# Redesigning a Minibinder for Glyoxalase, One Question at a Time

The target is Glyoxalase from the Terrabacteria group; the sequence shown may be one domain of it. The binder is a 70-residue minibinder.

Target sequence: MPLRRREFLAMVDSRPVFDQINLVVRDMRAMVEFYERLGVEIAPTIAPWDRHHRTIAAAEGIDFDLDSTAFATQWNQGWPRGQTGPVLGFRLDSAEAVDATYDDLTSAGYVGQQPPYDGFMGARYAVVADPEGNSVGLMSPRDPALSTIPQPPDDEAN

Starting design: MEDREEEIEELIEWLIKKLAEAIRNGASDEREKKLVEEISEYLEDHPSLRYLEFSVLAFVEDVLEAAREQ

Predicted starting complex, target first:
């Protein structure tokens, strides 16, 4: 049966879109020095966030953050202890889509790292691992009225 | 870029005025929430500045918290 234009556009518009990288780092100062030497612009910030969360200026529509290992465990319960590396972020259509996609992937046997929850950024968020073990973030559109700044990490017990 | 530097200066001037207004009127949680919304709207109109968002919000929270303790 042929799809009508509206039905086809609805199918296309519902697909997840890559729009974010959170790069989890162990030595924030060294990483910031490297990217500054590369020539990118990194947002200034205040303590203690200078050790835990830095944002690199990126192309429009793309978020690129450097997150400490301590901060990563606040938004991803299943982040492997002591590991560094990227979390590849995809924006989904809605909070319901985040929940449904996480349930579908974990029911199919993929590893869940962070069950869906209402994140500090004002969006529904979840994390799964792909078959090679890379973390994949699932995020709904943000509601700025619900955005907050979380408590910064206090102790590096982890 | 010279254009981004100008945009950052305008953001800072706008933000300082908004913070001063919020502090003068009591720095309540409701005023902070409204300011967060205004910052989000500002950054939607200036997408080249979106990378500053977390830092701006962290600074606003710090300033308003300090004002409440006075």
């Amino acid at each position: 049966m042929p799809l009508r234009r509206r039905e086809f556009l609805a199918m296309v518009d519902s697909r997840p879109v890559f729009d974010q990288i959170n790069l989890v780092v162990r030595d924030m100062r060294a990483m910031v020095e490297f990217y500054e030497r590369l020539g990118v612009e990194i947002a200034p910030t205040i303590a203690p966030w200078d050790r835990h969360h830095r944002t690199i200026a990126a192309a429009e529509g793309i978020d690129f953050d450097l997150d400490s290992t301590a901060f990563a465990t606040q938004w991803n319960q299943g982040w492997p202890r002591g590991q560094t590396g990227p979390v590849l972020g995809f924006r989904l259509d809605s909070a319901e889509a985040v929940d449904a996609t996480y349930d579908d992937l974990t029911s199919a046997g993929y590893v869940g790292q962070q069950p869906p929850y209402d994140g500090f950024m004002g969006a529904r968020y979840a994390v799964v691992a792909d078959p090679e073990g890379n973390s994949v973030g699932l995020m709904s559109p943000r509601d700025p009225a619900l955005s907050t700044i979380p408590q910064p990490p206090d102790d590096e017990a982890n | 870029m010279e254009d981004r530097e100008e945009e950052i200066e305008e953001l800072i001037e706008w933000l300082i005025k908004k913070l001063a207004e919020a502090i003068r009127n009591g720095a309540s949680d409701e005023r902070e929430k409204k300011l967060v919304e205004e910052i989000s709207e500002y950054l939607e109109d200036h997408p080249s500045l979106r990378y500053l968002e977390f830092s701006v919000l962290a600074f606003v929270e710090d300033v308003l918290e300090a004002a409440r303790e006075q």

Structures and binding effects alike are computed: they are presumably reasonable guesses from a structure prediction model, and nothing here is measured.

Where does the binder sit? In the starting model, helix 3 does most of the work. Its F54 lies against the target's W49, H53, I149 and P150, a largely nonpolar patch with two aromatic residues. L57 touches the target's I149, and D62 touches I46. Y51 hydrogen-bonds to the target's E41 and covers A43, I56 and A57, while L52 also meets A43. S55 hydrogen-bonds to the backbone of the target's P44 and rests on T45.

Charge matters at the edges. Binder R4, on helix 1, forms a salt bridge with the target's E41, and binder E53 forms one with R142. Binder R50 sits near that same R142, like charge facing like. P47 touches the target's E60. On helix 2, E37 and S40 rest on the target's A145 and P144.

Each design below applies its substitutions to the working design, the best one so far.

## 1. F54T/A58V/E61V

What happens when three helix 3 positions change together, with F54 becoming a small polar threonine and A58 and E61 both becoming valine?

Result: Predicted affinity decreases sharply, and the working design stays as it is. F54 starts with broad contact across the target's W49, H53, I149 and P150, while A58 and E61 only graze the surface nearby. The variant's modelled pose is too uncertain to show what replaces these contacts. Threonine offers much less nonpolar surface than phenylalanine, which may contribute, but the three changes cannot be separated here.

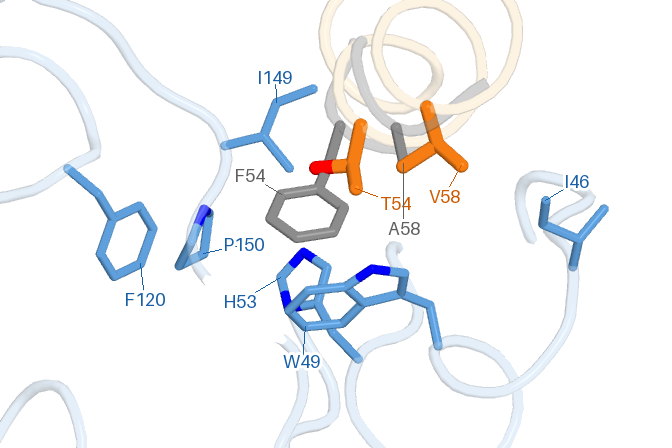
Close-up of F54T and A58V near the target's W49, H53, I149 and P150, with old side chains gray, new ones orange and target residues blue. Only one of the repeated predictions is pictured each time, with dashes for its possible hydrogen bonds; a bond that most other predictions lack is treated as absent in the text.

## 2. F54S/S55V/F59R

Can helix 3 take a serine at F54, a valine at S55 and an arginine at F59?

Result: This design is predicted to bind far more weakly, so none of the three substitutions is kept. F54 loses its aromatic ring, and S55 loses the hydroxyl behind its hydrogen bond to the backbone of the target's P44. F59 has only slight contact with the target's I46 to begin with. No new contacts can be read reliably. One plausible reason is that polarity is swapped the wrong way at both F54 and S55, though the share of each change is unknown.

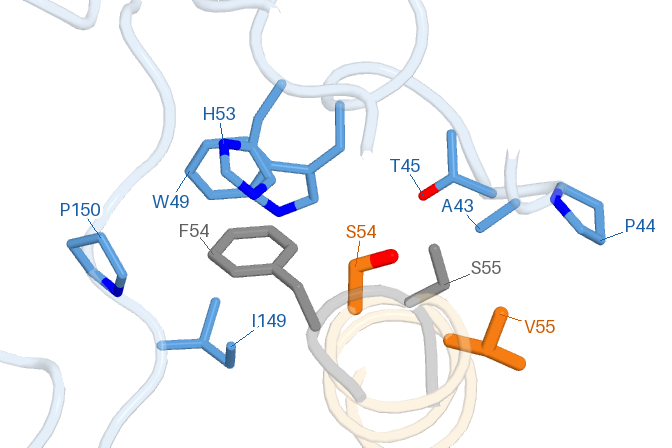
Close-up of F54S and S55V, the variant laid onto the earlier design's pose, with the target's P44, T45, W49 and H53.

## 3. E37A/F54I/F59M

Does F54 tolerate a nonpolar but non-aromatic isoleucine, when E37 on helix 2 becomes alanine and F59 becomes methionine?

Result: The design scores below the working design in predicted binding, which therefore remains in place. Before the change, E37 rests on the target's A145, F54 fills the patch around W49 and H53, and F59 makes marginal contact with I46. The new interface is not modelled with enough certainty to compare. Isoleucine keeps the nonpolar character but lacks a flat ring, a possible factor that this combination cannot isolate.

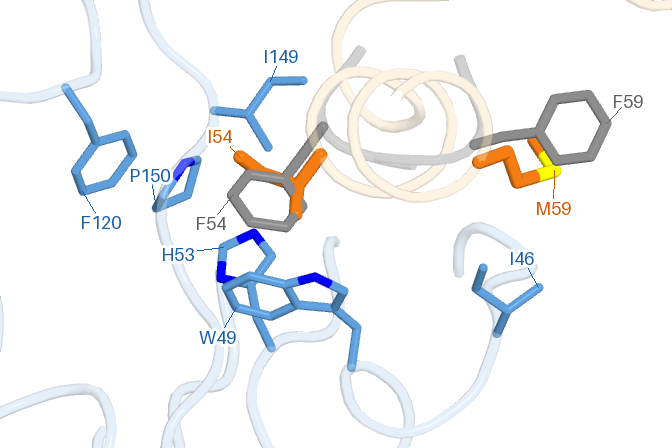
Close-up of F54I and F59M, with the target's I46, W49, H53 and I149.

## 4. R50Q

R50 on helix 3 sits close to a target arginine. Does a neutral glutamine suit the spot better?

Result: No; R50Q alone is predicted to weaken binding, and R50 is retained. The only contact listed for R50 at this stage is its unfavorable closeness to the target's R142, so removing the positive charge might look helpful. The listed contacts do not explain the loss, and the variant's pose is too unclear to supply a reason.

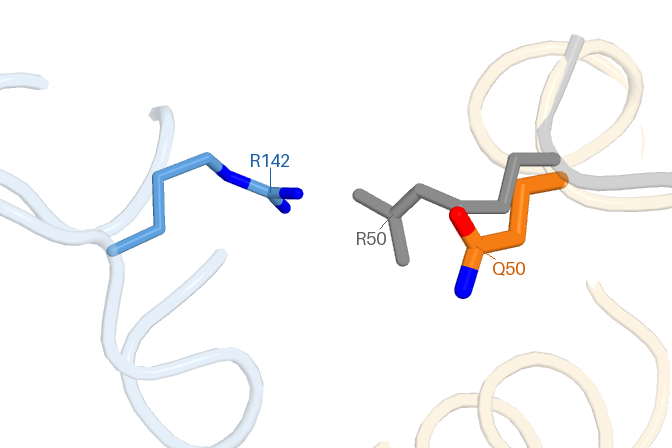
Close-up of R50Q beside the target's R142.

## 5. Y51E

What if Y51, in the middle of helix 3's contact surface, becomes a glutamate?

Result: Predicted affinity falls by a large margin, and Y51 stays. The tyrosine hydrogen-bonds to the target's E41 and also covers A43, I56 and A57. Glutamate removes the aromatic ring and brings a negative charge towards a target residue that is itself negative. Repulsion between the two is a likely reason, although the variant's own contacts cannot be read with confidence.

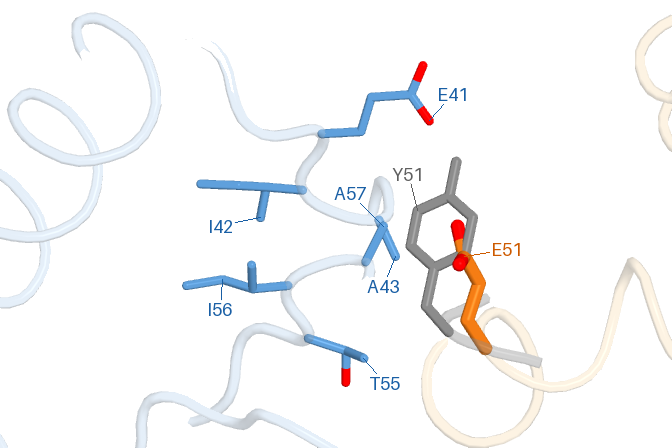
Close-up of Y51E, with the target's E41, A43, I56 and A57.

## 6. E53K/F54I/L57Q

How does helix 3 respond when E53 reverses its charge, F54 becomes isoleucine and L57 becomes a polar glutamine?

Result: The model ranks this design far below the working design for predicted binding, and the substitutions are dropped. E53 starts in a salt bridge with the target's R142, F54 covers the W49 and H53 patch, and L57 rests on I149. Lysine would place positive charge near positive charge, which probably hurts. Still, all three positions change at once and the resulting pose is uncertain, so the loss cannot be assigned to one of them.

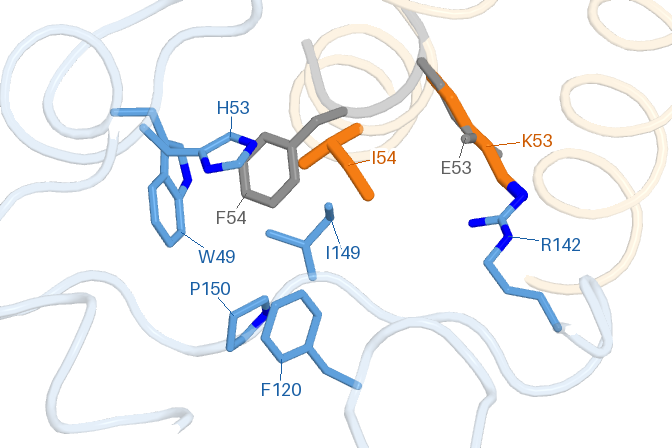
Close-up of F54I and E53K, the variant laid onto the earlier design's pose, with the target's W49, H53 and R142.

## 7. I8F/E37K/F54M

Can a long, flexible methionine stand in for F54, alongside I8F on helix 1 and a charge reversal, E37K, on helix 2?

Result: Binding is predicted to be weaker, and the working design is unchanged. I8 has only faint contact with the target's E41, and E37 rests on A145; F54 has by far the broadest contact of the three. Methionine is nonpolar but not aromatic, which may matter beside W49 and H53. The model does not settle on a clear new arrangement, and the effects of the three changes remain mixed.

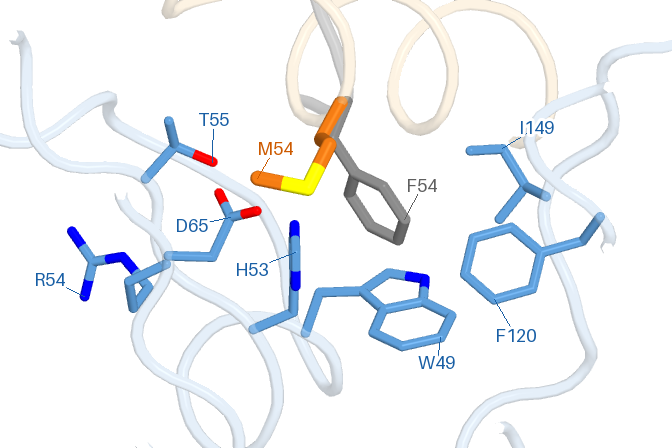
Close-up of F54M, the variant laid onto the earlier design's pose, with the target's W49, H53, F120 and I149.

## 8. E61V

E61V appeared earlier in a group of three. What does it do alone?

Result: Predicted affinity increases strongly, and E61V is carried forward into the new working design. E61 lies on helix 3 with only slight contact to the target's I149, and V61 makes no steady target contact of its own. The gains appear on helix 2: V36 now touches the target's S147, E37 reaches P144, and S40 hydrogen-bonds to S147. Removing a negative charge near a nonpolar residue may help, but the contacts do not show how a change at position 61 produces those gains.

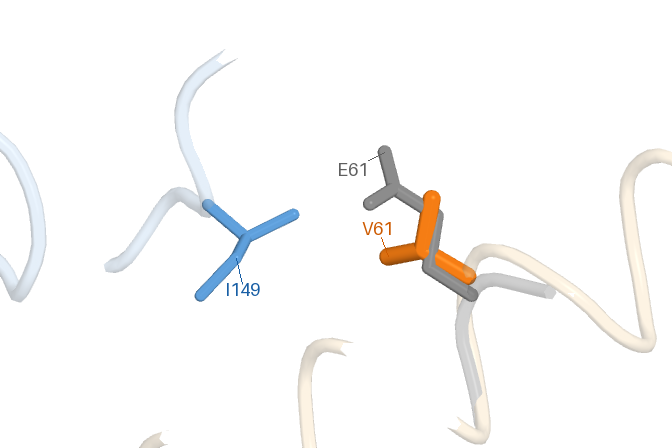
Close-up of E61V near the target's I149.

## 9. E44I/F54Y/L57A

Does tyrosine, which keeps an aromatic ring, work at F54 when E44 on helix 2 becomes isoleucine and L57 shrinks to alanine?

Result: The design is predicted to bind much more weakly, and the working design holds its place. I44 still rests on the target's P144, as E44 does. Y54 keeps W49, H53 and P150 and gains F71, but loses F120 and I149. A57 keeps I149 and loses M121. Less nonpolar contact around F120 and M121 is a reasonable suspect, with the blame shared among the changes in unknown proportion.

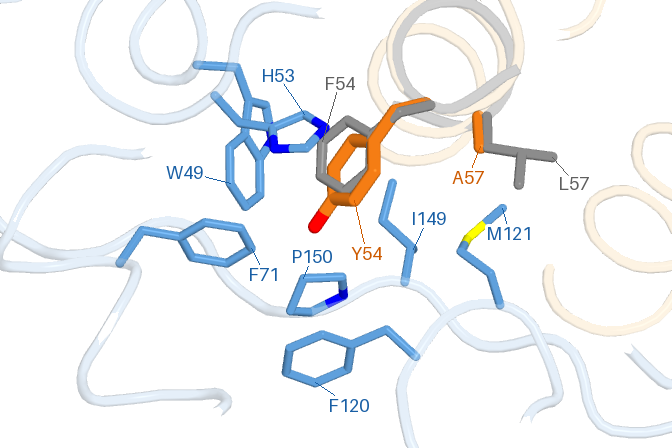
Close-up of F54Y and L57A, with the target's W49, F71, F120, M121 and I149.

## 10. E37K/E44F/F54L

What if F54 becomes leucine while helix 2 takes a lysine at E37 and a phenylalanine at E44?

Result: This combination scores below the working design in predicted affinity and is not adopted. L54 keeps the target's W49, H53, I149 and P150 but loses F120. K37 keeps A145 and loses P144, while F44 still touches P144. Elsewhere, A58 gains I46 and W49, and V36 exchanges S147 for T148; the S40 hydrogen bond to S147 and the E53 contact with M121 disappear. Leucine's smaller, non-aromatic side chain may fill the patch less well, but the other changes could contribute too.

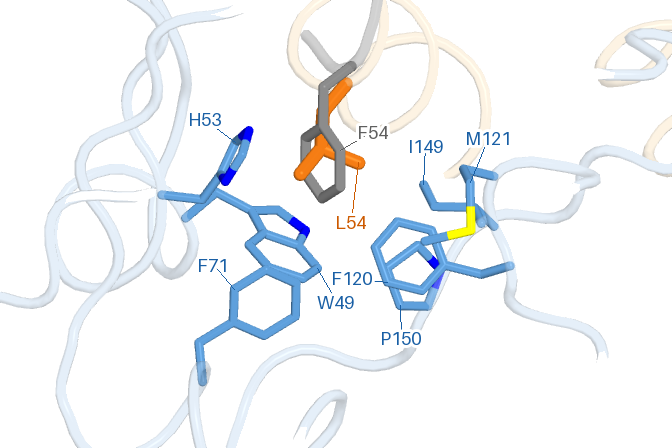
Close-up of F54L, with the target's W49, H53, F120 and I149.

## 11. L57D

How does a single negative charge fare at L57 on helix 3?

Result: Predicted binding drops heavily, and L57 is kept. In the working design, this leucine touches the target's M121 and I149, both nonpolar. Aspartate is shorter and charged, so it is probably a poor partner for them. The variant's modelled pose is too uncertain to show where D57 ends up.

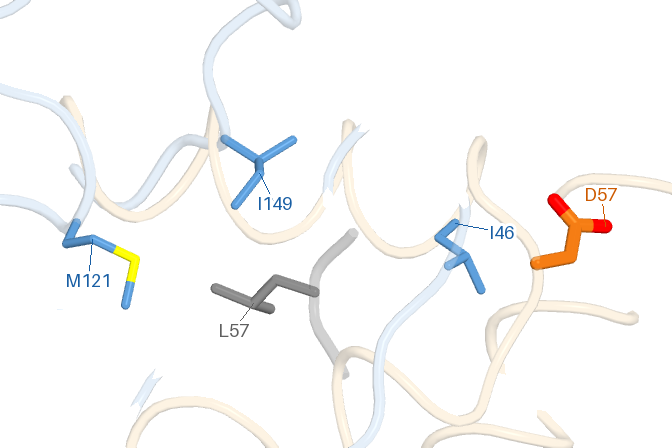
Close-up of L57D, the variant laid onto the earlier design's pose, with the target's I46, M121 and I149.

## 12. E37Y/F54Q/F59L

Can F54 become a polar glutamine if E37 becomes tyrosine and F59 becomes leucine?

Result: The design is predicted to lose a great deal of affinity, leaving the working design as before. F54 meets the target's W49, H53, F120, I149 and P150; E37 rests on P144 and A145; F59 only skims I46. Glutamine's polar end seems ill-suited to the mostly nonpolar patch, though three substitutions are in play and their new contacts cannot be trusted.

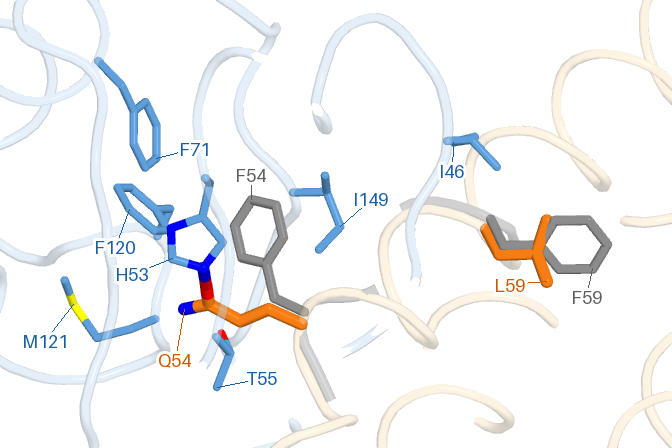
Close-up of F54Q and F59L, with the target's I46, H53, F120 and I149.

## 13. R4K/E37A/D62A

What follows from keeping the positive charge at position 4 while removing the negative charges at E37 and D62?

Result: Predicted affinity increases, and all three substitutions join the working design. K4, on helix 1, keeps the salt bridge with the target's E41. On helix 2, A37 stays on A145 but gives up P144. On helix 3, A62 has weaker contact with I46 than D62 does, while A58 gains W49. Fewer negative charges beside nonpolar target residues may help, but this group does not reveal which change matters.

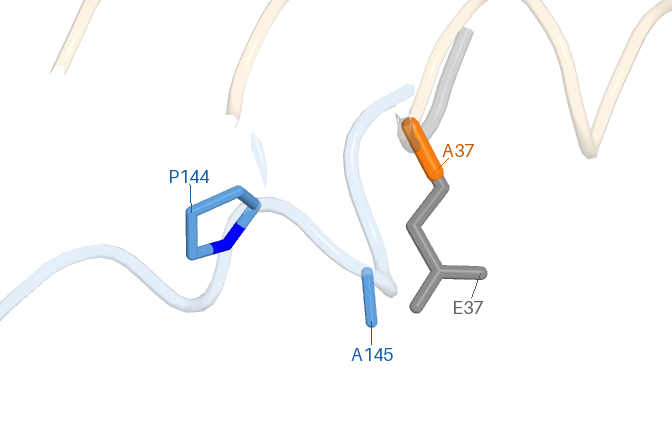
Close-up of E37A beside the target's P144 and A145.

## 14. Y51H

Is histidine, a smaller aromatic ring, an adequate substitute for Y51?

Result: It is predicted to weaken binding, so Y51 remains. H51 keeps the hydrogen bond to the target's E41 and the contacts with E41, A43 and A57, and even adds T55. The contact list therefore does not explain the decline. The smaller ring may cover the surface less fully, but that is only an inference.

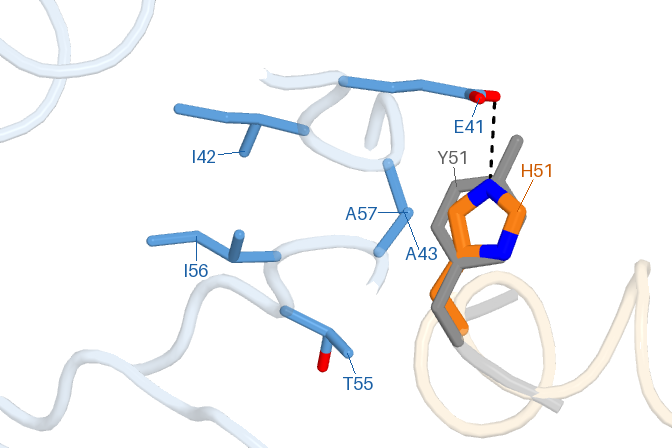
Close-up of Y51H, with the target's E41, A43, T55 and A57.

## 15. A58Y

A58 sits on helix 3 beside the target's W49. Does a large aromatic side chain add useful contact?

Result: The design falls below the working design in predicted binding, and A58 stays. Y58 does reach further, keeping W49 and adding the target's I46, P48 and I149. At the same time, the hydrogen bond between binder S55 and the target's T45 is lost. The bulk of tyrosine may disturb its surroundings, so that the added contact does not pay for itself.

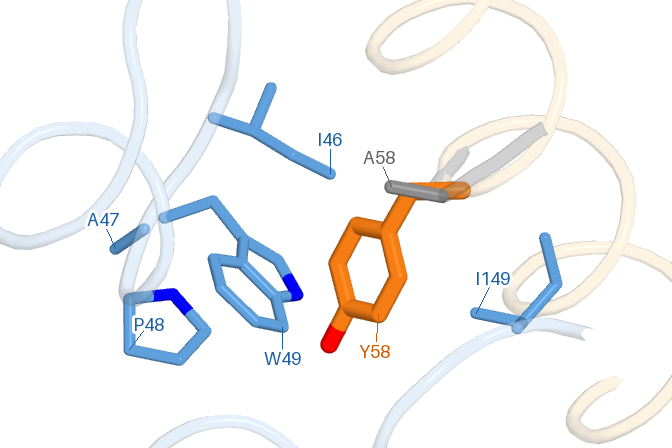
Close-up of A58Y, with the target's I46, P48, W49 and I149.

## 16. S55D

Can the small hydroxyl side chain of S55 give way to a charged aspartate?

Result: Predicted affinity decreases, and S55D is not carried forward. S55 hydrogen-bonds to the backbone of the target's P44 and to T45, and also rests on T45. D55 gives these up for a hydrogen bond to the target's T55. Binder E53 gains a hydrogen bond to S147, but Y51 and L52 both lose A43. A larger, charged side chain may simply fit this spot less well than serine.

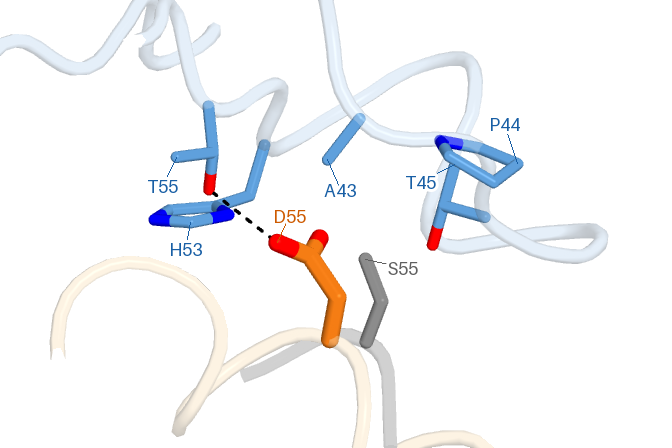
Close-up of S55D, with the target's P44, T45 and T55.

## Which design comes out best?

The best design overall is the one formed at R4K/E37A/D62A, which also carries E61V. It is predicted to bind far more tightly than the starting design.

Final design: MEDKEEEIEELIEWLIKKLAEAIRNGASDEREKKLVAEISEYLEDHPSLRYLEFSVLAFVVAVLEAAREQ

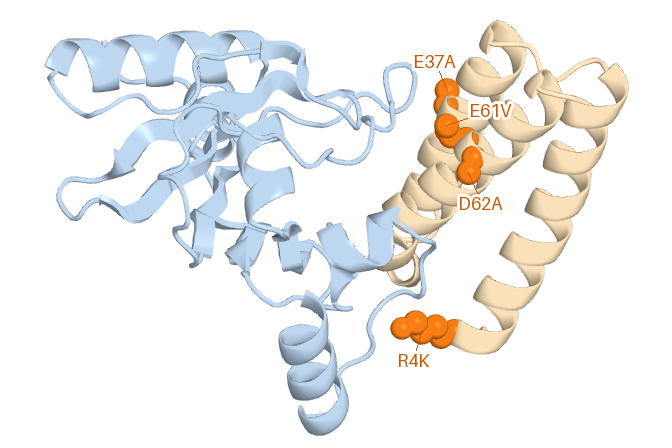
The whole final complex, with the target pale blue, the binder pale orange and the side chains that differ from the start shown as orange spheres.

## What does this target want from a binder?

The predictions favor a phenylalanine at position 54, set against the target's W49, H53, F120, I149 and P150. Every replacement tried there, whether small, polar, aliphatic or tyrosine, comes with a predicted loss, though always alongside other changes. Position 57 favors a nonpolar leucine against M121 and I149; aspartate alone is strongly disfavored.

Position 51 favors tyrosine, which combines an aromatic ring with a hydrogen bond to the target's E41. Avoid a negative charge there; even histidine costs predicted affinity. Position 55 favors a small hydroxyl side chain near P44 and T45, and position 58 favors a small residue, since extra contact from tyrosine does not help.

For charge, the model favors a positive residue at position 4 facing the target's E41, and E53 facing R142, although E53 is tested only within a group. R50 also appears worth keeping: in the final model it forms a salt bridge with the target's D63, despite its closeness to R142.

Valine in place of E61 is the clearest single gain, even without steady contact of its own. Alanine at 37 and 62 belongs to a favorable group, but the separate contributions remain unknown.